# Charge pairing and hydrophobic packing in a minibinder for a putative acetyltransferase

## The site and its chemical problem

The target is a putative acetyltransferase from Pseudomonadota, and the binder is a 73-residue minibinder. The site combines two unlike surfaces. Target helices present nonpolar side chains (M20, A23, Y24, L28, A119, L122) interspersed with acids (D19, E26, E118), while a neighboring loop and helix start carry the basic residues R84 and R87, with K125 close by. A binder must therefore bury greasy surface and also answer charges of both signs within a short distance.

Target sequence: MLTIAIESPRQDGVIRLLDMSTAYAESLYPAESNHLLDLASLEKPEVTFWVARLEGEIVGCCSLVEAGDGTAEIKRMFVDPVARGQRVAQKLMDVLEEKASQRRLTAVRLETGIYQPEAIALYRKFGYVEIEPFGDYQPDPLSLFMEKAL

Starting binder sequence: MTLKERIDEAVKDYPNATVHVKYSDRYGVLYVFVVPNDPDDDDDDWNMYTLAFTGTPEDDVIDAIVDVFEENF

Backbone model:
């Protein structure tokens, strides 16, 4: 049974998943192109962090980081492939977007890399479209910036 | 040859996925990511494979990855 809940990111299973996520990003991009939130940043009050569990085991996570201007950013979306066929990433997006609507946010944004077809496909499926860099992001040929107006 | 190069040679007949490798110093784990280049429309919405190896000889790593390719590509 797959469950998704708001949980602390400071758990061994999450730390393992974030290590895997970091290794993936580092296998694809140089350090200056990676924009990964560390564990302490994920614990901040403007961050909502979700954990996906399959039969009790942590298999995915994501976060929604509110910018304070009515928008929010998706960070640290990652799914362990052991959970293939469970639509974990889709269900994480569902709860994240439901939270954004409950918070009356006007848009949800993200940065991802051009070498991550799995992430790009997910966000396009959810109606995200390409935009210019936002917030403090600088243009980067390896980065793709996306937004969904709510 | 690097491990990445050995893997690429071993799976060269399967052009629809790209392999990335990264060693995590923190946990002493070698990660191998197999990423389909053009994700299929299916129920799995995070279309990749991740293998994790601790202290595994390179020949055994390559064999495991070839198995992933043979089974899924």
């Amino acid at each position: 049974m797959l469950t998704i809940a708001i949980e602390s990111p400071r758990q061994d299973g999450v730390i393992r998943l974030l290590d895997m996520s970091t290794a993936y990003a580092e296998s694809l991009y140089p350090a200056e192109s990676n924009h990964l939130l560390d564990l302490a940043s994920l614990e901040k009050p403007e961050v909502t962090f979700w954990v996906a569990r399959l039969e009790g085991e942590i298999v995915g996570c994501c976060s929604l980081v509110e910018a304070g201007d009515g928008t929010a950013e998706i960070k640290r979306m990652f799914v362990d492939p052991v959970a293939r066929g469970q639509r974990v990433a889709q269900k994480l997006m569902d709860v994240l977007e439901e939270k954004a609507s409950q918070r009356r946010l006007t848009a949800v944004r993200l940065e991802t890399g051009i070498y991550q077809p799995e992430a790009i496909a997910l966000y396009r499926k959810f109606g995200y479209v390409e935009i210019e860099p936002f917030g403090d992001y600088q243009p980067d040929p390896l980065s793709l910036f996306m937004e969904k107006a709510l | 040859m690097t491990l990445k190069e050995r893997i690429d040679e071993a799976v060269k007949d399967y052009p629809n996925a790209t392999v990335h490798v990264k060693y995590s110093d923190r946990y002493g784990v070698l990660y191998v990511f197999v990423v389909p280049n053009d994700p299929d429309d299916d129920d799995d919405d995070w279309n990749m494979y991740t293998l994790a190896f601790t202290g595994t000889p390179e020949d055994d790593v390559i064999d495991a990855i070839v198995d992933v390719f043979e089974e899924n590509f």

In the starting model, the binder's strands 1 and 2 lie along the target's D19–L28 helix, and its acidic loop (residues 40–45) approaches the basic patch. W46 and M48 follow that loop, leading into strand 3.

Nothing here was measured in a laboratory: the structures are computed, and each effect was called from a structure prediction model's own score for the interface. Each round altered the reference, meaning the best design so far, and a variant replaced the reference only if it was predicted to be better.

## Round 1: M48->I + T50->I

The substitutions M48->I and T50->I, made in the starting design, had a strongly negative predicted effect, and the reference was unchanged. M48 had packed against the target's Y24 and E118, with its backbone hydrogen-bonded to R84; T50 had packed on M20 and P81. The variant gave no trustworthy pose, so its new contacts cannot be read. Possibly the stiffer, branched isoleucine suits this surface less well than flexible methionine.

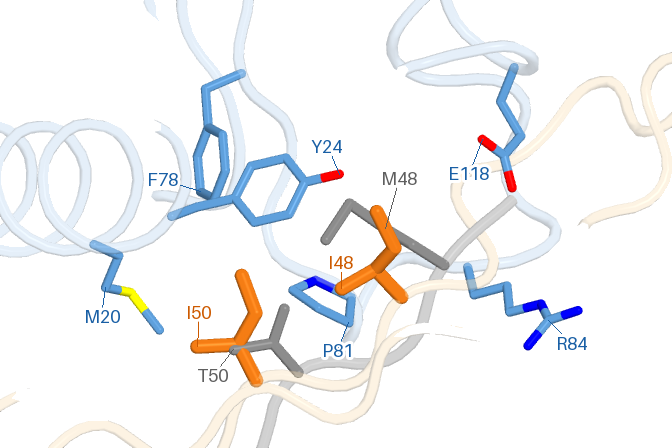
Close-up of M48->I and T50->I, with the old side chains gray, the new ones orange and target residues M20, Y24, F78, P81, R84 and E118 blue. Each close-up shows one of several predicted models, with close polar atoms joined by dashes; only those that persist from model to model count as bonds in the text.

## Round 2: N37->K + D44->N

With N37->K and D44->N, the modelled interface improved by a large margin, and both substitutions entered the reference. The contacts do not explain the size of this gain. Position 37 stayed at the margin near the target's P117, and position 44 stayed near R84 and G85; the only clear addition was binder R26 packing on D19. One inference is that the changes eased repulsion within the binder's crowded run of aspartates.

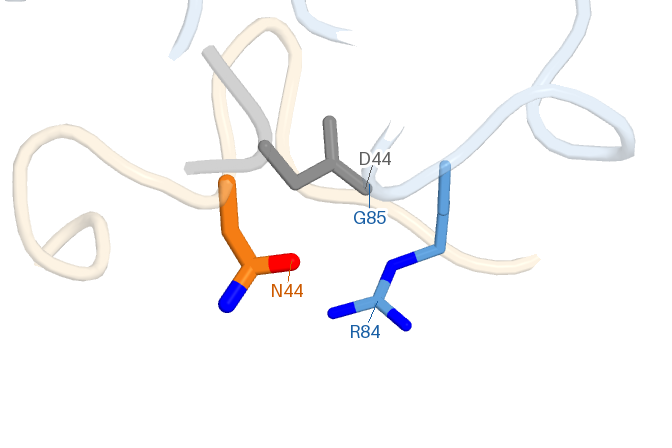
Close-up of D44->N beside target residues R84 and G85.

## Round 3: M48->I + T50->I

The pair M48->I and T50->I, now tested in the reference carrying K37 and N44, was again predicted to be severely harmful, and the reference stood. Here M48 packed on the target's Y24, P81 and E118 and kept its backbone hydrogen bond to R84, while T50 packed on P81. Once more no reliable pose emerged. The repeat suggests that the problem did not depend on the earlier background, but it cannot divide the blame between the two positions.

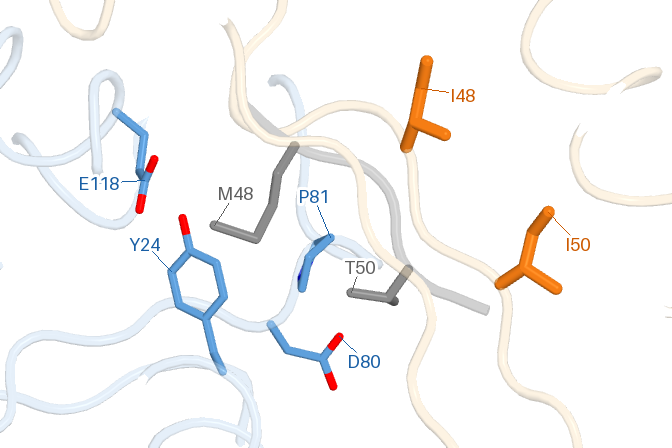
Close-up of M48->I and T50->I, the variant laid onto the earlier design's pose, with target residues Y24, D80, P81 and E118.

## Round 4: N47->D + M48->I

Combining N47->D with M48->I gave a far poorer predicted binder, so neither was carried forward. D47 exchanged a hydrogen bond to the target's R84 for a salt bridge, which looks favorable in isolation. I48 still packed on Y24 and E118 but lost P81 and the backbone hydrogen bond to R84. Nearby, K22 and F33 gained packing on S27, while R26 lost D19 and Y27 lost R16. The lost contacts at position 48 may have outweighed the new charge pair.

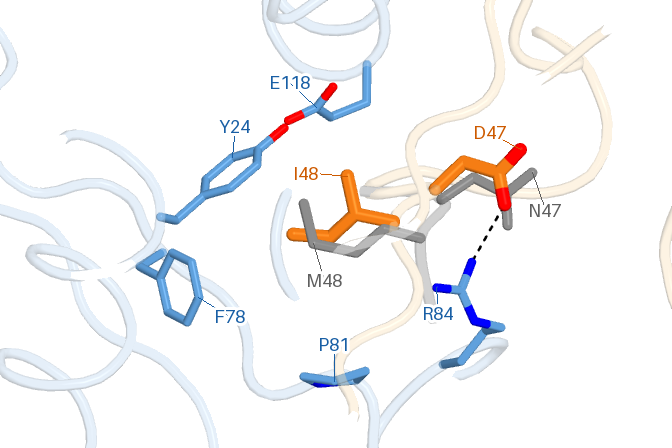
Close-up of N47->D and M48->I with target residues Y24, F78, P81, R84 and E118.

## Round 5: G28->D + N47->D + A52->E

For G28->D, N47->D and A52->E together, computed binding went up, plainly though less dramatically than in round 2. All three joined the reference, alongside K37 and N44. D47 formed a salt bridge with the target's R84, and E52, where alanine had made no steady contact, formed one with R16. Y31 also gained a hydrogen bond to R16. D28 touched nothing on the target. Two new acid–base pairs are a reasonable explanation, but the three substitutions were not separated.

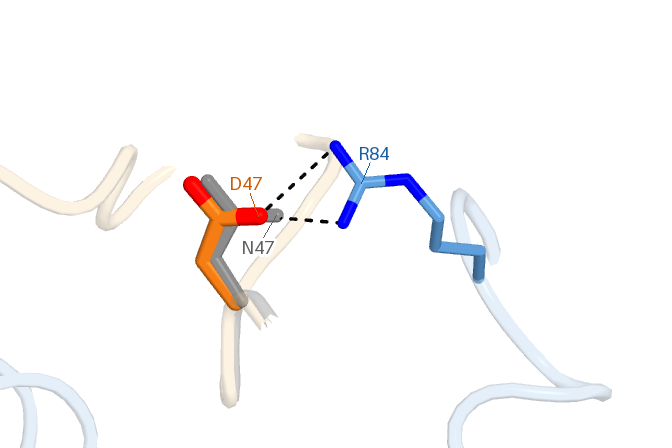
Close-up of N47->D with target residue R84.

## Round 6: P39->D + W46->D + Y49->F

The modelled interface deteriorated badly with P39->D, W46->D and Y49->F, and the reference was kept. W46 had covered the target's M77, F78, V79, A89, E118, A119 and L122; D46 instead packed on R84 and hydrogen-bonded to the backbone of G85. D39 lost P117 and E118, and F49 lost the hydrogen bond to R84. The likeliest reason is that a small, charged aspartate cannot replace tryptophan's broad nonpolar surface.

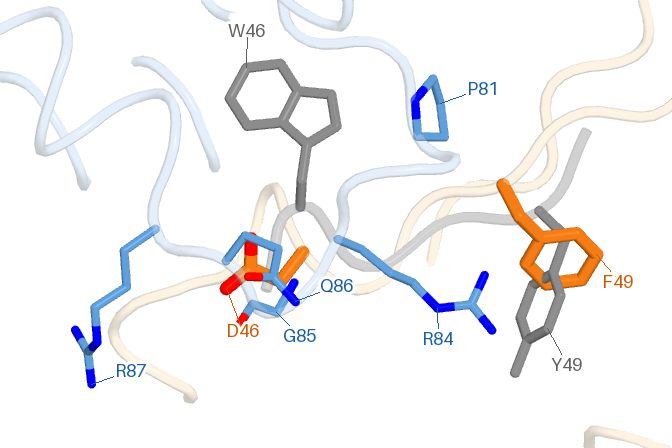
Close-up of W46->D and Y49->F, the old binder laid onto the new pose, with target residues P81, R84, G85, Q86 and R87.

## Round 7: Y27->P + D42->L

Y27->P plus D42->L was predicted to be very harmful, leaving the reference as it was. Y27 had packed on the target's R16 and D19, and P27 made no steady contact. D42 had bridged R87 and K125 and used its backbone to hydrogen-bond Q90; L42 merely approached Q90 and K125. Y31 also lost its hydrogen bond to R16. Leucine has no charge with which to answer two basic residues, a probable part of the loss.

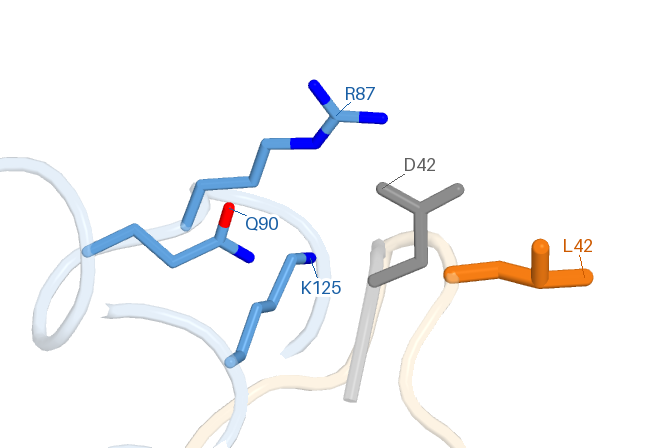
Close-up of D42->L with target residues R87, Q90 and K125.

## Round 8: R26->M + D41->E + E52->I

Computed binding fell steeply for R26->M, D41->E and E52->I, and none was adopted. In the reference, R26 only skirted the target's I15 and D19, D41 packed on K125 and held it through a backbone hydrogen bond, and E52 paired with R16. No dependable pose shows what replaced these contacts. Isoleucine at 52 cannot form a salt bridge with R16, which may have contributed.

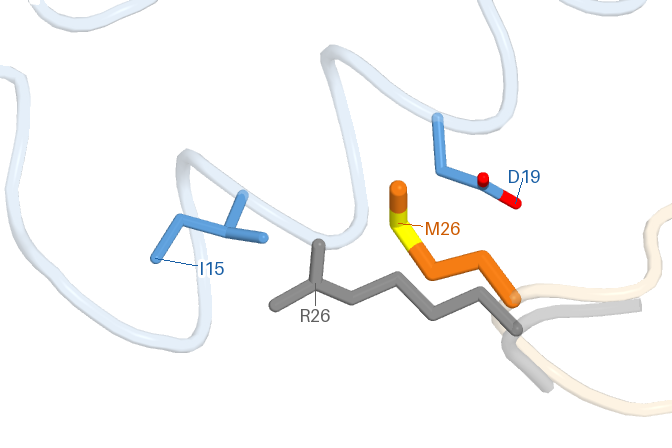
Close-up of R26->M, the variant laid onto the earlier design's pose, with target residues I15 and D19.

## Round 9: K22->R + D45->K

K22->R with D45->K made a much poorer predicted binder, so the reference did not change. R22 kept everything K22 had: packing on the target's A23 and E26 and the salt bridge with E26. D45 had packed on R87, A89 and Q90, and its side chain had hydrogen-bonded to the backbone of V88, A89 and Q90 and to the Q90 side chain; K45 kept none of this. A positive charge placed near R87 is the likelier source of trouble, though K22->R was not tested alone.

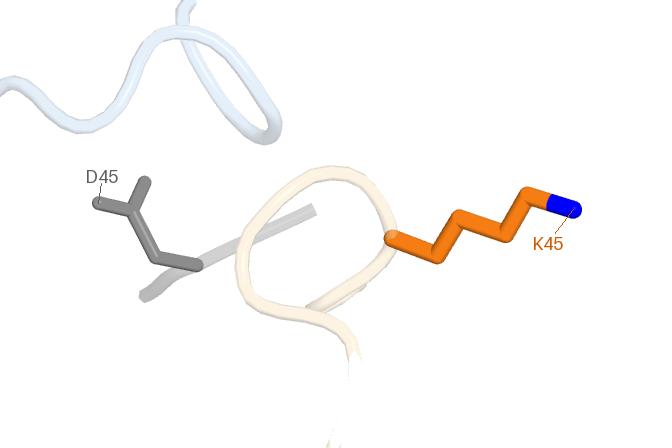
Close-up of D45->K, the old binder laid onto the new pose, with no target residue close enough to be drawn.

## Round 10: K22->N + F33->Y + D41->E

The predicted effect of K22->N, F33->Y and D41->E was strongly negative, and the reference held. K22 had paired with the target's E26, F33 had packed on M20, A23 and Y24, and D41 had contacted K125. The pose was too uncertain to show which contact failed first. Asparagine carries no charge to pair with E26, one plausible cost among three.

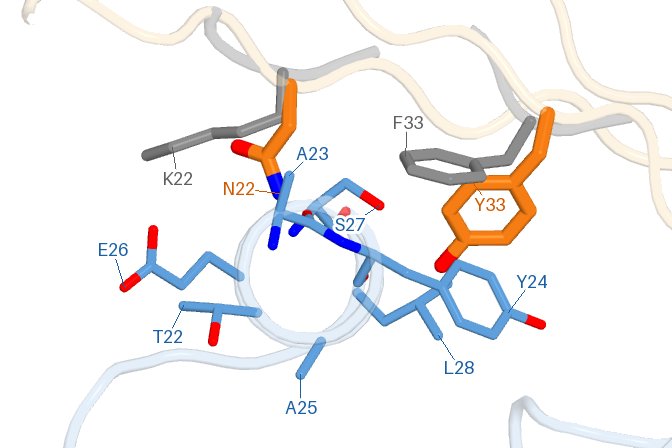
Close-up of K22->N and F33->Y, the variant laid onto the earlier design's pose, with target residues T22, A23, Y24, A25, E26, S27 and L28.

## Round 11: F33->V + D47->M

F33->V and D47->M were together predicted to be highly damaging, and the reference was retained. The first altered the ring packed on the target's M20, A23 and Y24; the second removed the acid paired with R84. The model offered no convincing pose. Valine is smaller than phenylalanine and lacks its aromatic face, so it probably covers less of the nonpolar helix surface.

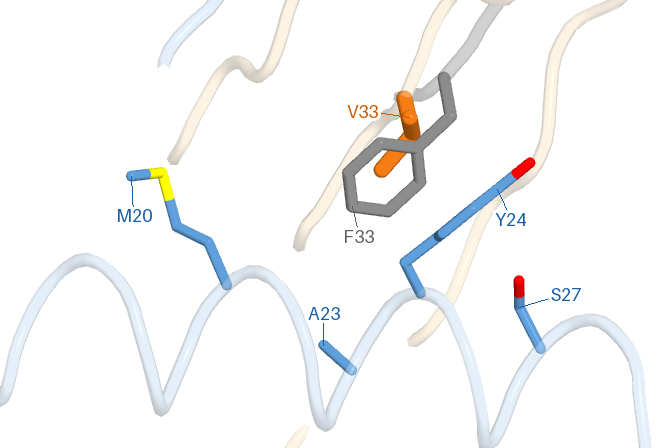
Close-up of F33->V with target residues M20, A23, Y24 and S27.

## Round 12: K22->R + S24->R + Y31->E

With K22->R, S24->R and Y31->E, the modelled interface worsened drastically, and all three were dropped. S24 had hydrogen-bonded to the target's D19. Y31 had hydrogen-bonded to R16 and D19 while packing on D19, M20 and A23. The variant's pose could not be trusted. Glutamate at 31 would place a negative charge near D19 and give up the aromatic ring, a likely penalty.

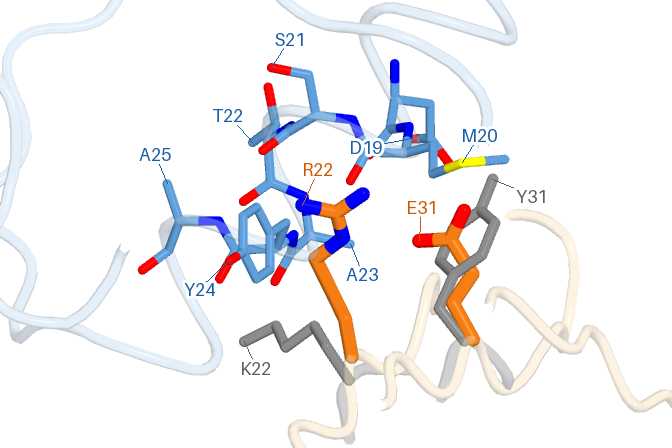
Close-up of K22->R and Y31->E, the variant laid onto the earlier design's pose, with target residues D19, M20, S21, T22, A23, Y24 and A25.

## Round 13: K22->H + D41->E

K22->H and D41->E yielded a poorer predicted binder, a plain loss rather than a large one, and the reference remained. H22 still packed on the target's A23 and E26, but a hydrogen bond to E26 replaced the salt bridge. E41 moved to A121 and R124, giving up K125. N44 gained contacts with Q90, E118 and A121, whereas D42 lost its backbone hydrogen bond to Q90. Histidine's weaker positive charge may account for some of the decline.

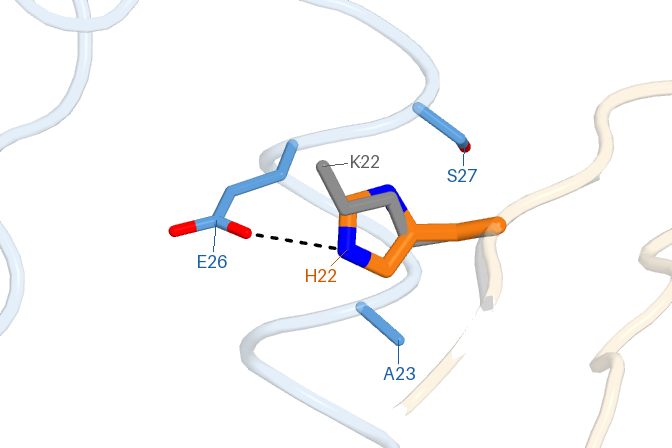
Close-up of K22->H with target residues A23, E26 and S27.

## Round 14: S24->A + F33->L + D43->A

S24->A, F33->L and D43->A sent computed binding sharply down, and the reference was not replaced. S24 had hydrogen-bonded to the target's D19, F33 had packed on M20, A23 and Y24, and D43 had paired with R87. No credible pose was obtained. Alanine can supply neither the polar group at 24 nor the charge at 43, which may explain part of the result.

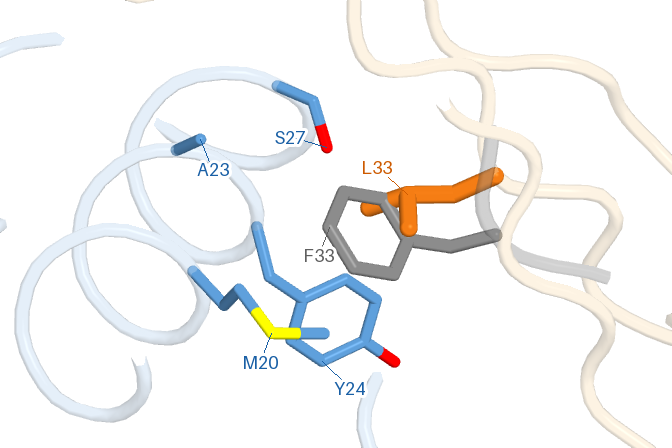
Close-up of F33->L with target residues M20, A23, Y24 and S27.

## Round 15: R26->Q + D42->K

R26->Q combined with D42->K was predicted to be severely harmful, so the reference stayed in place. R26 had made only marginal contact with the target's I15 and D19, whereas D42 had paired with R87 and K125. Without a reliable pose, the inference rests on charge: lysine at 42 would set like against like.

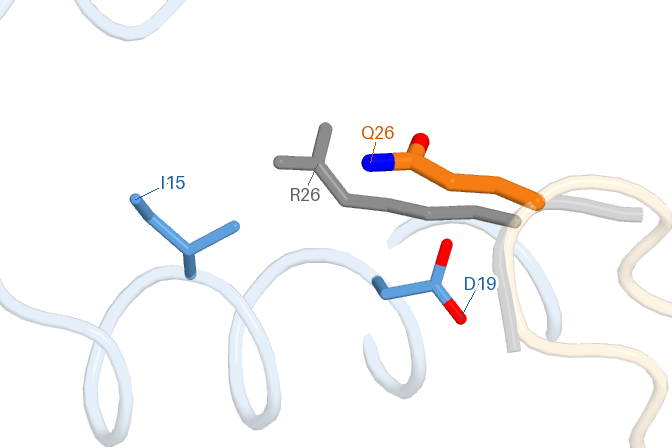
Close-up of R26->Q, the variant laid onto the earlier design's pose, with target residues I15 and D19.

## Round 16: R26->E + E52->K

R26->E and E52->K gave a far worse predicted interface, and the reference was left intact. E26 made no steady contact. K52 packed on the target's M20 but lost the salt bridge with R16, Y31 lost its hydrogen bond to R16, and N44 lost one to the backbone of G85. Reversing the charge opposite R16 probably turned attraction into repulsion.

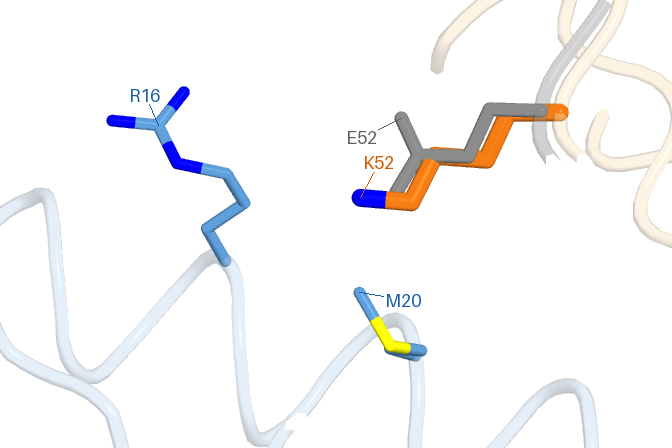
Close-up of E52->K with target residues R16 and M20.

## Round 17: D42->W + W46->L

D42->W and W46->L produced a much poorer predicted binder, and neither was kept. W42 packed on the target's P117 and E118 in place of the salt bridges with R87 and K125. L46 retained only V79 from W46's wide contact area. Leucine is nonpolar but smaller than tryptophan, so it probably left much of that surface uncovered.

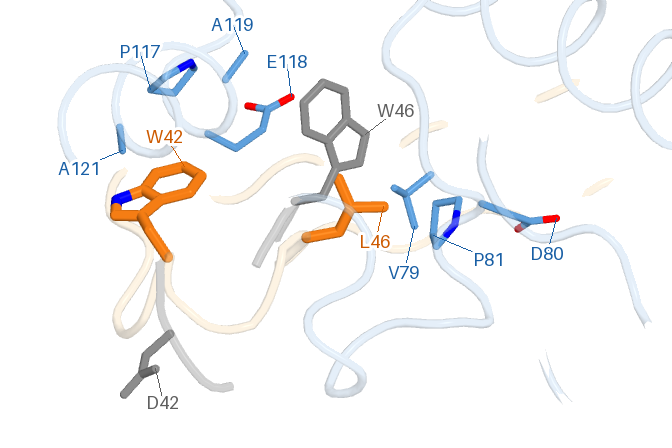
Close-up of D42->W and W46->L with target residues V79, D80, P81, P117, E118, A119 and A121.

## The overall best design

The best design overall was the reference set in round 5, carrying G28->D, N37->K, D44->N, N47->D and A52->E. It is predicted to be a far better binder than the starting design, with a confidently modelled interface.

Final binder sequence: MTLKERIDEAVKDYPNATVHVKYSDRYDVLYVFVVPKDPDDDDNDWDMYTLEFTGTPEDDVIDAIVDVFEENF

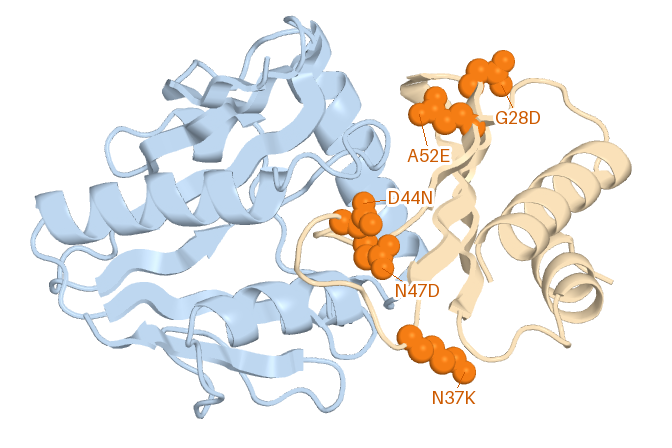
The whole final complex, with the target pale blue, the binder pale orange and the side chains that differ from the start shown as orange spheres.

## What this target wants from a binder

The predictions favor large nonpolar side chains at two binder positions. W46 spans the target's M77–V79 and A119–L122 region, and neither aspartate nor leucine served there. F33 covers M20, A23 and Y24, and rounds with tyrosine, valine or leucine all failed. M48 also appears worth keeping, since isoleucine featured in three large losses, always with a partner.

Around these, charge should complement the target. Acids are favored at 42, 43 and 45, facing R87, K125 and the backbone near Q90, and at 47 and 52, facing R84 and R16. Lysine at 42, 45 or 52 accompanied large losses. Yet more acid is not always better: D44->N was part of the largest gain. On strand 1, K22 suits E26; arginine kept those contacts in one model, but no round showed it to be harmless. S24 and Y31 are best left to engage D19, with Y31 also reaching R16.

Most of these lessons come from combined substitutions, so they are guidance rather than proof. The evidence is thinnest for positions 26, 28 and 37, which touch the target little or not at all. What to avoid is clearer: shrinking the aromatic anchors, and placing positive charge against the target's basic patch.